Tuning a nanobody against the immunity protein Imm1

Target sequence, from Bradyrhizobium Imm1: MRAQFFDRQDATNPLNETVVDGSPALRRIINDTRQRQPFLSELVGTNDRKLLLGLGSGDGCVQFSSTDGAPPYLMAVGTIEHEGGGTQEFLMGDTSTPMPRRYCLPMEKVAEIAVAFLETGERSSSVEWEEI

Starting nanobody sequence: QVQLQESGGGLVQPGGSLRLSCAASGRTFNILRMSWFRQAPGKEREFVAVALVKVPMTFYADSVQGRFTVSRDDAKNTVYLQMNSLKPEDTAVYYCAIKRREDPGSSYAYWGQGTQVTVSA

Here is the predicted structure of the unmutated complex.
């Protein structure tokens, strides 16, 4: 499946609307943004589904939802050892989102989940998902 | 199990503002999201805005983006809808709804009775 990338922190990013059709294009975007302060972006599929991707420095995150913005919203679950503690902040426009560490993932896992979405249009079965 | 009470509706001129409130009571633990819907006469009920609880994010229908703001007061289990730059097409009964983790499916199990918003010259 082909998807489009959107930077939801910076609407002027020249990467916006870039077609992402597989792992090489996706990983290039991840690498090109790796040094940025953590931010939220989207991969918008052709199947009325999208991923919200936390990219940049540190850990990432993945949310699966419909392109029309309506519920449900499903978050990929990271490690349960982060019980009781902490957030990683992700920027979306001028707003900072304090993402619970429970939903934070190594960037390689974010890439794997996004590649699975490009291949199937669905959530990766390699992680647990929670409705939020 | 959960009771929702909307307030703040009324009659307002185009370009005006209103703030709606929805207080949740009863078994209010494990709430995932608190949402606003609206229904105009002769139309289907439509999504307006949502506040996520576990991840503090908000989302809006395209028709209200930039004009409406949803917010929460966790201490009061209350969600608000600030409606600015109101238009006649915003005239509807506004409903609050919540989804708890243990509620089945993605549908909202708990709805308020609604509050009327009328925008007319």
């Amino acid at each position: 499946m082909r998807a489009q990338f959107f930077d939801r922190q910076d609407a002027t990013n020249p990467l916006n609307e870039t077609v992402v059709d597989g792992s090489p294009a996706l990983r290039r975007i991840i690498n090109d943004t790796r040094q940025r302060q953590p931010f939220l972006s989207e991969l918008v599929g052709t199947n009325d589904r999208k991923l919200l991707l936390g990219l940049g420095s540190g850990d990432g995150c993945v949310q699966f939802s419909s392109t029309d913005g309506a519920p449900p919203y499903l978050m990929a679950v990271g490690t349960i050892e982060h019980e009781g503690g902490g957030t990683q902040e992700f920027l979306m426009g001028d707003t900072s989102t304090p993402m619970p560490r429970r939903y934070c993932l190594p960037m390689e896992k974010v890439a794997e989940i996004a590649v699975a979405f490009l291949e199937t249009g669905e959530r990766s079965s390699s992680v647990e998902w929670e409705e939020i | 199990q959960v009771q929702l009470q909307e307030s703040g509706g009324g009659l307002v001129q185009p370009g005006g503002s209103l703030r709606l409130s929805c207080a949740a009571s009863g078994r209010t633990f494990n709430i995932l999201r608190m949402s606003w819907f609206r229904q105009a006469p002769g139309k289907e009920r439509e999504f307006v805005a949502v506040a996520l609880v576990k991840v503090p994010m908000t989302f809006y229908a395209d028709s209200v983006q930039g004009r409406f703001t949803v917010s929460r007061d966790d201490a009061k289990n209350t969600v608000y809808l600030q409606m600015n730059s109101l238009k006649p097409e915003d005239t509807a009964v506004y409903y609050c709804a919540i989804k708890r983790r243990e509620d089945p499916g993605s549908s909202y199990a708990y709805w308020g009775q609604g509050t009327q918003v009328t925008v007319s010259a």

The site on Imm1 combined a largely hydrophobic strand surface, including M75, P98, M99 and P100, with a loop carrying P71 and Y73 and the chain's acidic end, E130, E131 and I132. The nanobody's CDR2 loop covered the hydrophobic surface and Y73, while CDR1 and CDR3 met the P71 loop and the chain end.

All structures and binding changes here were computed, with none measured. Each design added nanobody mutations to the best design so far, called the reference.

The first design combined V55Y and P56F in CDR2, and the predicted effect was strongly negative. V55 had nestled among the target's M99, P100, Y103 and I132, with P56 against P98. The aromatic rings may have been too bulky, but the mutant could not be placed reliably.

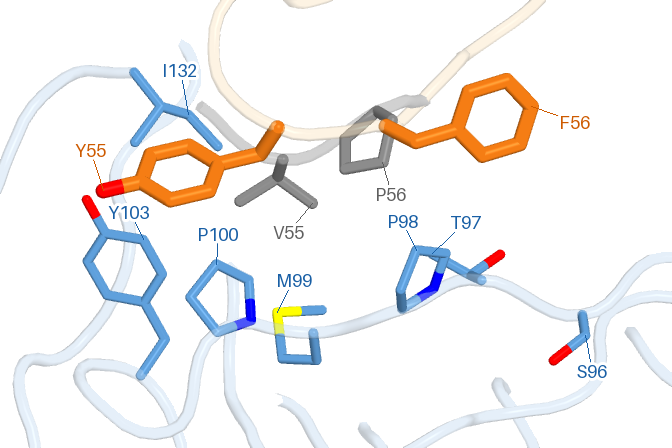
V55Y and P56F near target P98, M99, P100 and Y103, with old side chains in gray, new ones in orange and target residues in blue. Here and below, any dashes link polar atoms that lie close in one sampled model; the description keeps to bonds found in a majority of the models.

Pairing V55Y with F59V made the modelled interaction much weaker. F59 had rested on the target's Y73, which a short valine might struggle to reach. With no trustworthy structure, neither mutation could be singled out.

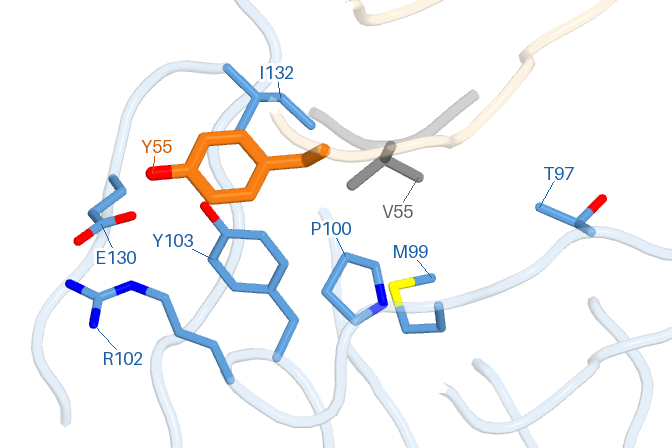
V55Y beside target M99, P100, Y103 and I132.

V55I with K99R was predicted to strengthen binding, and this design became the reference. I55 kept the target's M99, P100 and Y103 as neighbours and traded I132 for M75. In CDR3, K99 had only grazed the target's E131, whereas arginine lay against it and formed a salt bridge, though nanobody S106 left target P72. Either mutation could have supplied the gain.

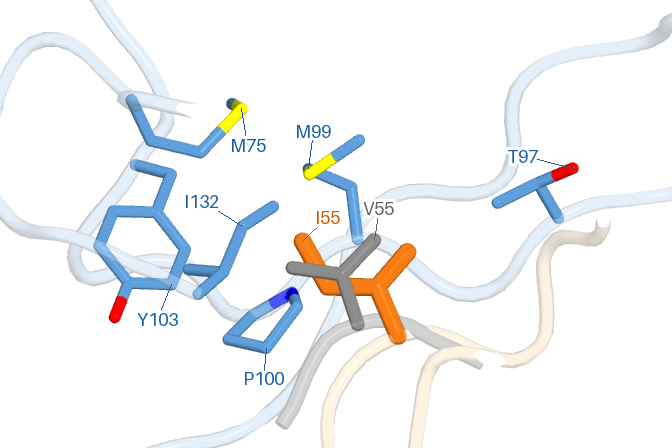
V55I among target M75, M99, P100, Y103 and I132.

I55Y alone had a large negative predicted effect. Isoleucine's fit against the target's M75, M99, P100 and Y103 gave way to an uncertain binding arrangement. Tyrosine was probably too large for this pocket, which could also account for both earlier designs that contained it.

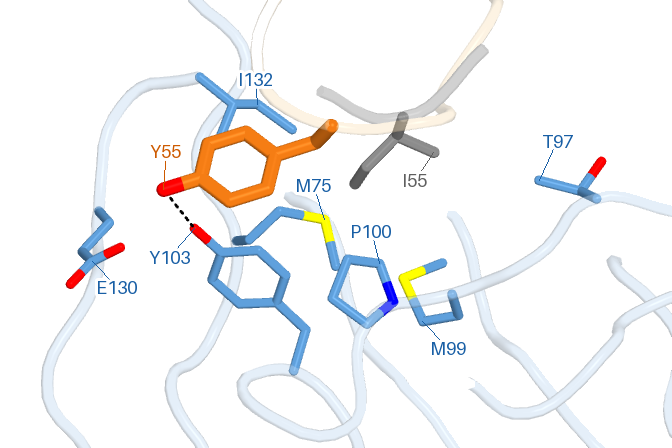
I55Y with target M75, M99, P100 and Y103.

With V50F and R101K, the modelled interaction got much weaker. V50 in CDR2 had touched the target's Y73, while R101 in CDR3 only skimmed its Y103, E130 and E131. Crowding at Y73 was a plausible cause, but there was no reliable structure and the mutations were not tried separately.

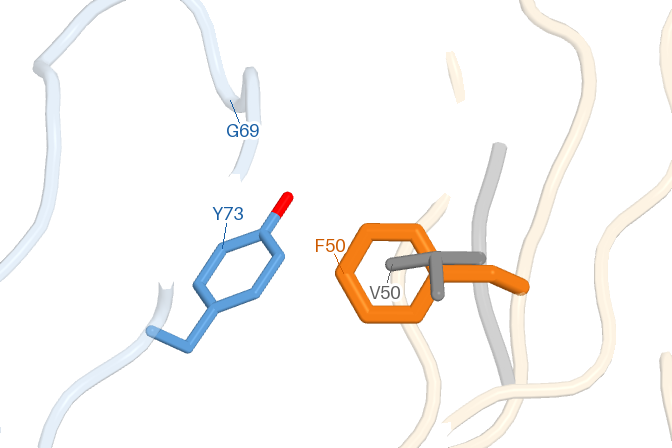
V50F near target G69 and Y73.

I55P left predicted binding about the same, so the reference kept isoleucine. Proline held on to the target's M99, P100 and Y103 and exchanged M75 for I132, while nanobody K54 gained contact with P100. Its compact, nonpolar ring apparently suited the pocket about as well.

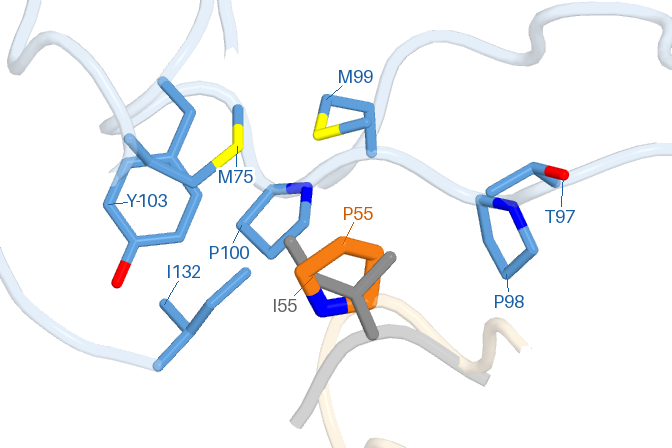
I55P among target M75, M99, P100, Y103 and I132.

R33K, in CDR1, was predicted to weaken binding sharply. Arginine had lain against the target's P71 and Y73, formed a salt bridge with E131 and hydrogen-bonded to the I132 backbone. The lysine design could not be positioned with confidence, suggesting that positive charge alone did not replace arginine's hydrogen-bonding geometry.

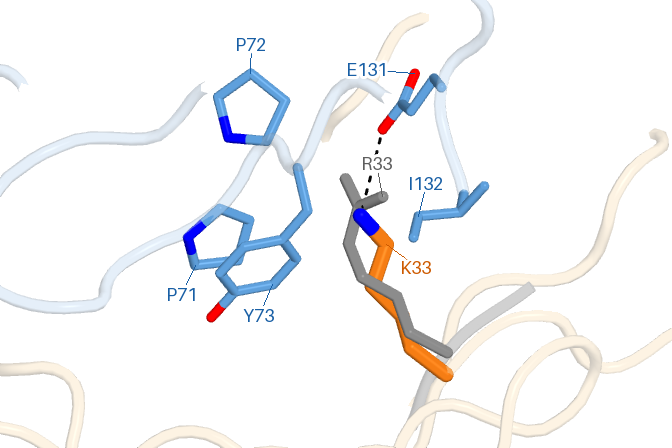
R33K beside target P71, Y73, E131 and I132.

For I55T, the predicted effect was strongly negative. No dependable structure emerged, but threonine would bring a hydroxyl and less nonpolar surface to the target's M75, M99 and P100. Burying a polar group without a partner is costly, which may explain the loss.

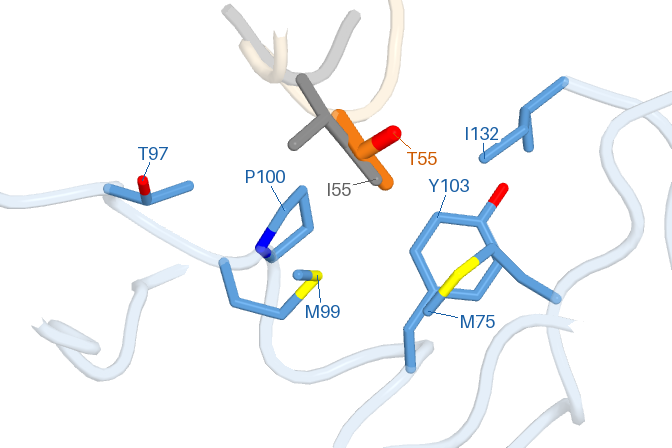
I55T near target M75, M99, P100 and Y103.

P56T made the modelled interaction weaker. Proline had sat against the target's P98, and threonine's placement was uncertain. Because proline restricts the backbone, it may also have helped hold CDR2 in shape.

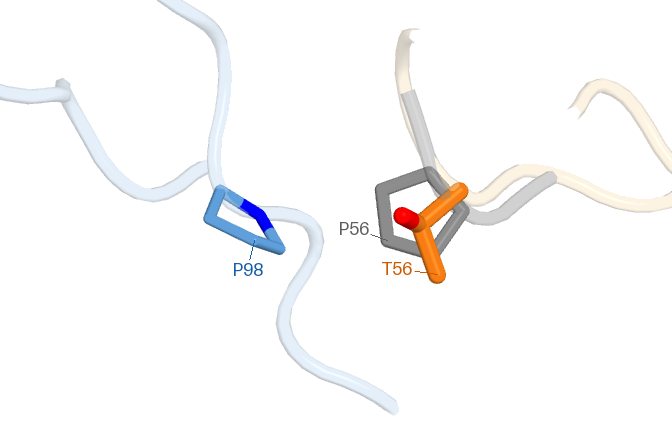
P56T next to target P98.

L52F, in CDR2, made the modelled interaction much stronger and was carried forward. Like leucine, phenylalanine touched the target's Y73 and I132, but its broad ring probably filled the space between them better. Nearby, nanobody I55 gained target I132 and nanobody F59 gained target Q63, while framework residue F47 lost the target's A70 and P71.

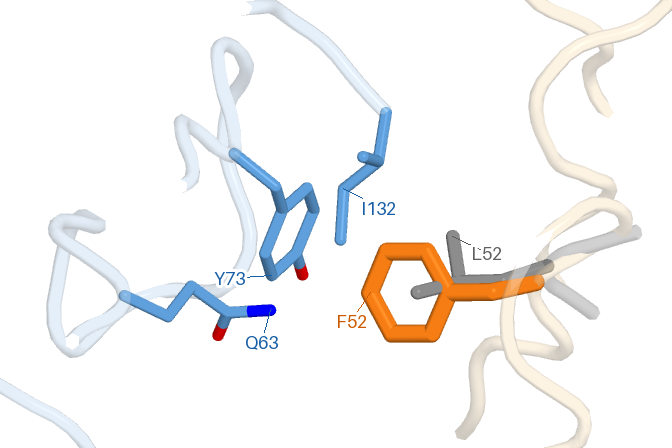
L52F with target Q63, Y73 and I132.

I55M was predicted to weaken binding greatly. Methionine still reached the target's M99, Y103 and I132 but lost M75, and nanobody M57 came away from target L52. Since proline had given up M75 harmlessly, the likelier problem was fitting a long, flexible chain into a compact pocket.

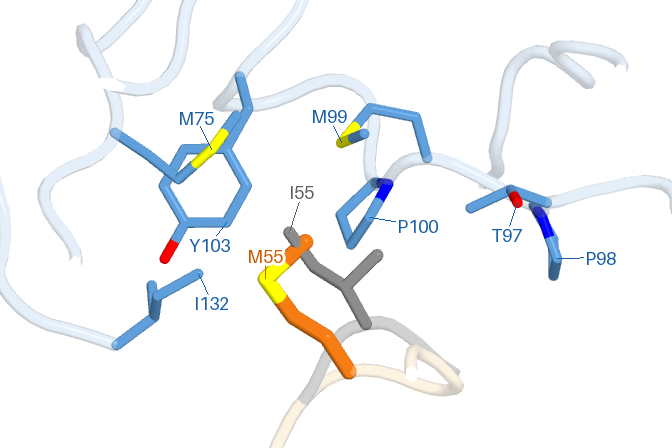
I55M among target M75, M99, Y103 and I132.

Together, L32F and Y108F had a negative predicted effect. Both kept their target partners, E131 and I132 for position 32 in CDR1 and P71 for position 108 in CDR3. Nanobody F59 lost touch with target Y73, but the contacts did not reveal which mutation was responsible.

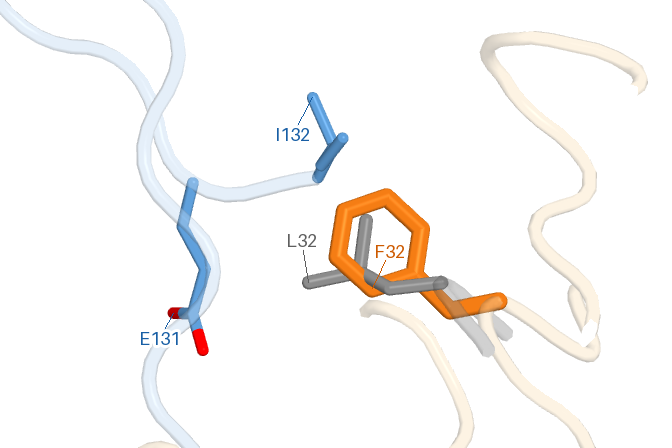
L32F beside target E131 and I132.

Combining R99M with Y108F weakened the modelled interaction. Uncharged methionine lost the salt bridge to the target's E131 and hardly reached that residue, while F108 no longer held target P71. Nanobody L32 also left E131, and new framework contacts with the target's A70 and P71 evidently did not compensate. The missing charge pair was a plausible cause, though it was not isolated.

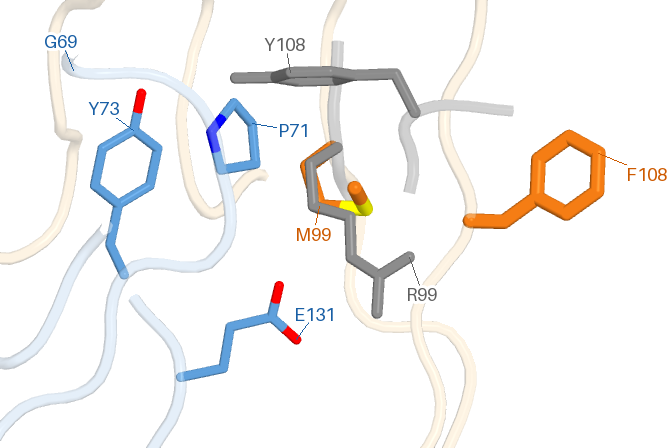
R99M and Y108F near target P71, Y73 and E131.

R33N had a large positive predicted effect and entered the reference. Asparagine kept the hydrogen bond to the target's I132 backbone while giving up Y73 and the E131 salt bridge, and nanobody R99 gained contact with target P71. With R99 already pairing with E131, a short neutral amide may have preserved the useful bond while easing crowding and repulsion. Lysine, still long and charged, would have offered little such relief.

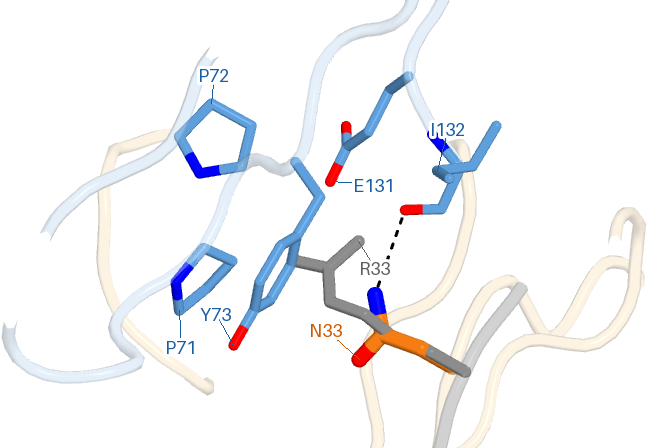
R33N beside target P71, Y73, E131 and I132.

After F52T, the modelled interaction was much weaker. Threonine reached the target's I132 but not Y73, supporting the idea that this position needed to span both. Nanobody K54 lost its bonds to target Y103 and E130, and nanobody F59 left target L52. New contacts with the target's D68, A70 and P71 did not make up the difference.

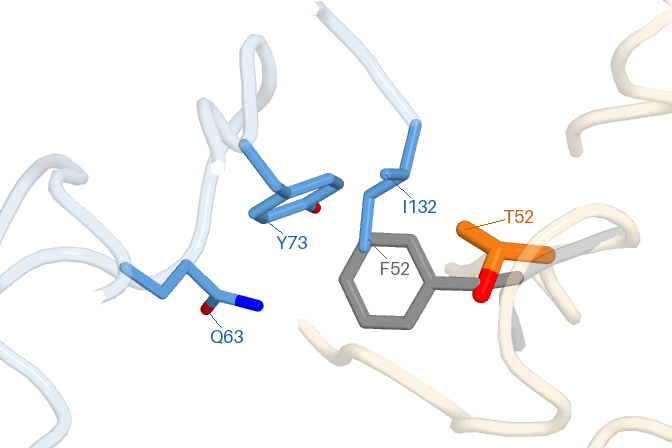
F52T with target Q63, Y73 and I132.

K54F with S107Y was predicted to weaken binding substantially. K54 in CDR2 had made a hydrogen bond to the target's Y103 and a salt bridge to E130, whereas phenylalanine merely brushed P100. In CDR3, position 107 went from grazing target P71 to lying against E131. The nanobody shifted, and its R99 and Y108 left P71. Lost polar bonds, added bulk or both could have been responsible.

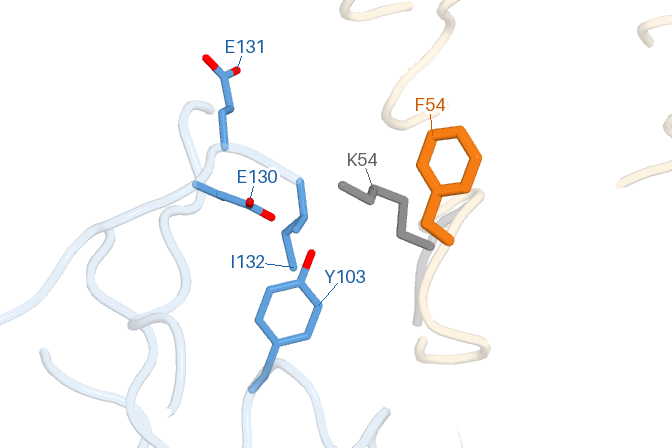
K54F near target Y103, E130, E131 and I132.

The predicted effect of F52W was negative. Tryptophan retained the target's Y73 and I132 and added Q63, and contacts appeared elsewhere, including a salt bridge from nanobody D62 to target R8. However, the nanobody's K54, I55 and F59 lost the target's Y103, M75 and L52, respectively. The larger ring seemed to fit at its neighbours' expense.

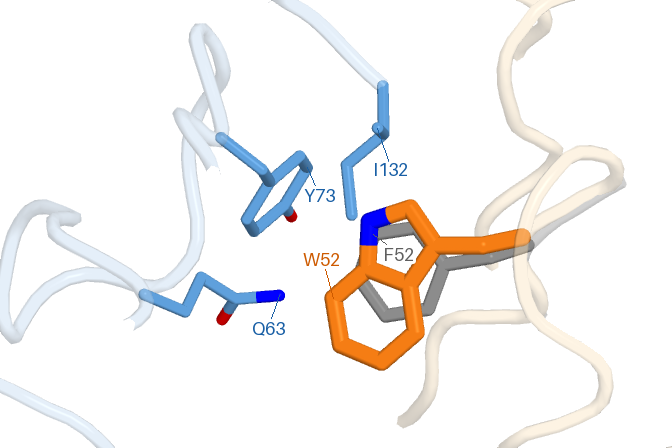
F52W with target Q63, Y73 and I132.

The best design overall carried R33N, L52F, V55I and K99R. Its interface was modelled with confidence, and its predicted binding was much stronger than at the start.

Its sequence was: QVQLQESGGGLVQPGGSLRLSCAASGRTFNILNMSWFRQAPGKEREFVAVAFVKIPMTFYADSVQGRFTVSRDDAKNTVYLQMNSLKPEDTAVYYCAIRRREDPGSSYAYWGQGTQVTVSA

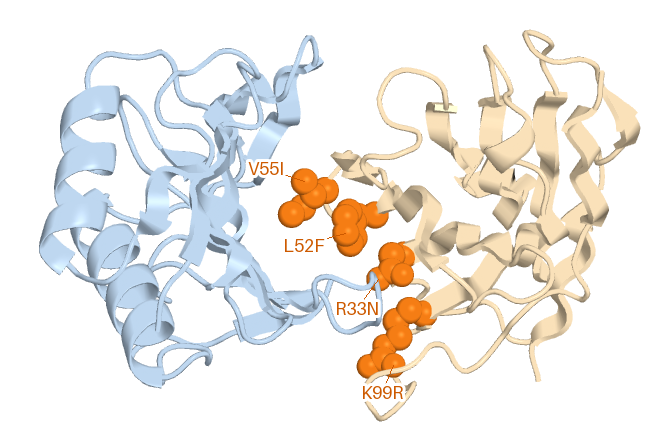
The whole final complex, with Imm1 in pale blue, the nanobody in pale orange and the side chains changed by R33N, L52F, V55I and K99R as orange spheres.

Against Imm1, the predictions favored a closely fitted hydrophobic CDR2. Nanobody position 52 did best with phenylalanine spanning the target's Y73 and I132, ahead of leucine, tryptophan and threonine. Position 55 called for a compact nonpolar residue such as isoleucine or proline, and tolerated tyrosine, methionine and threonine poorly. Proline at 56 suited target P98, while nanobody V50, M57 and F59 completed the patch, though their individual contributions were not isolated.

Around that core, the predictions favored well-placed polar groups, most clearly a neutral asparagine at 33 bonding to the target's I132 backbone, in preference to arginine or lysine. The best design also paired nanobody K54 and R99 with target E130 and E131, and kept nanobody L32 on the target's chain end and Y108 on its P71, although the evidence for these came from double mutations. The changes to avoid were those that overfilled the hydrophobic patch, put small polar residues into it, or left the target's acidic end short of positive partners.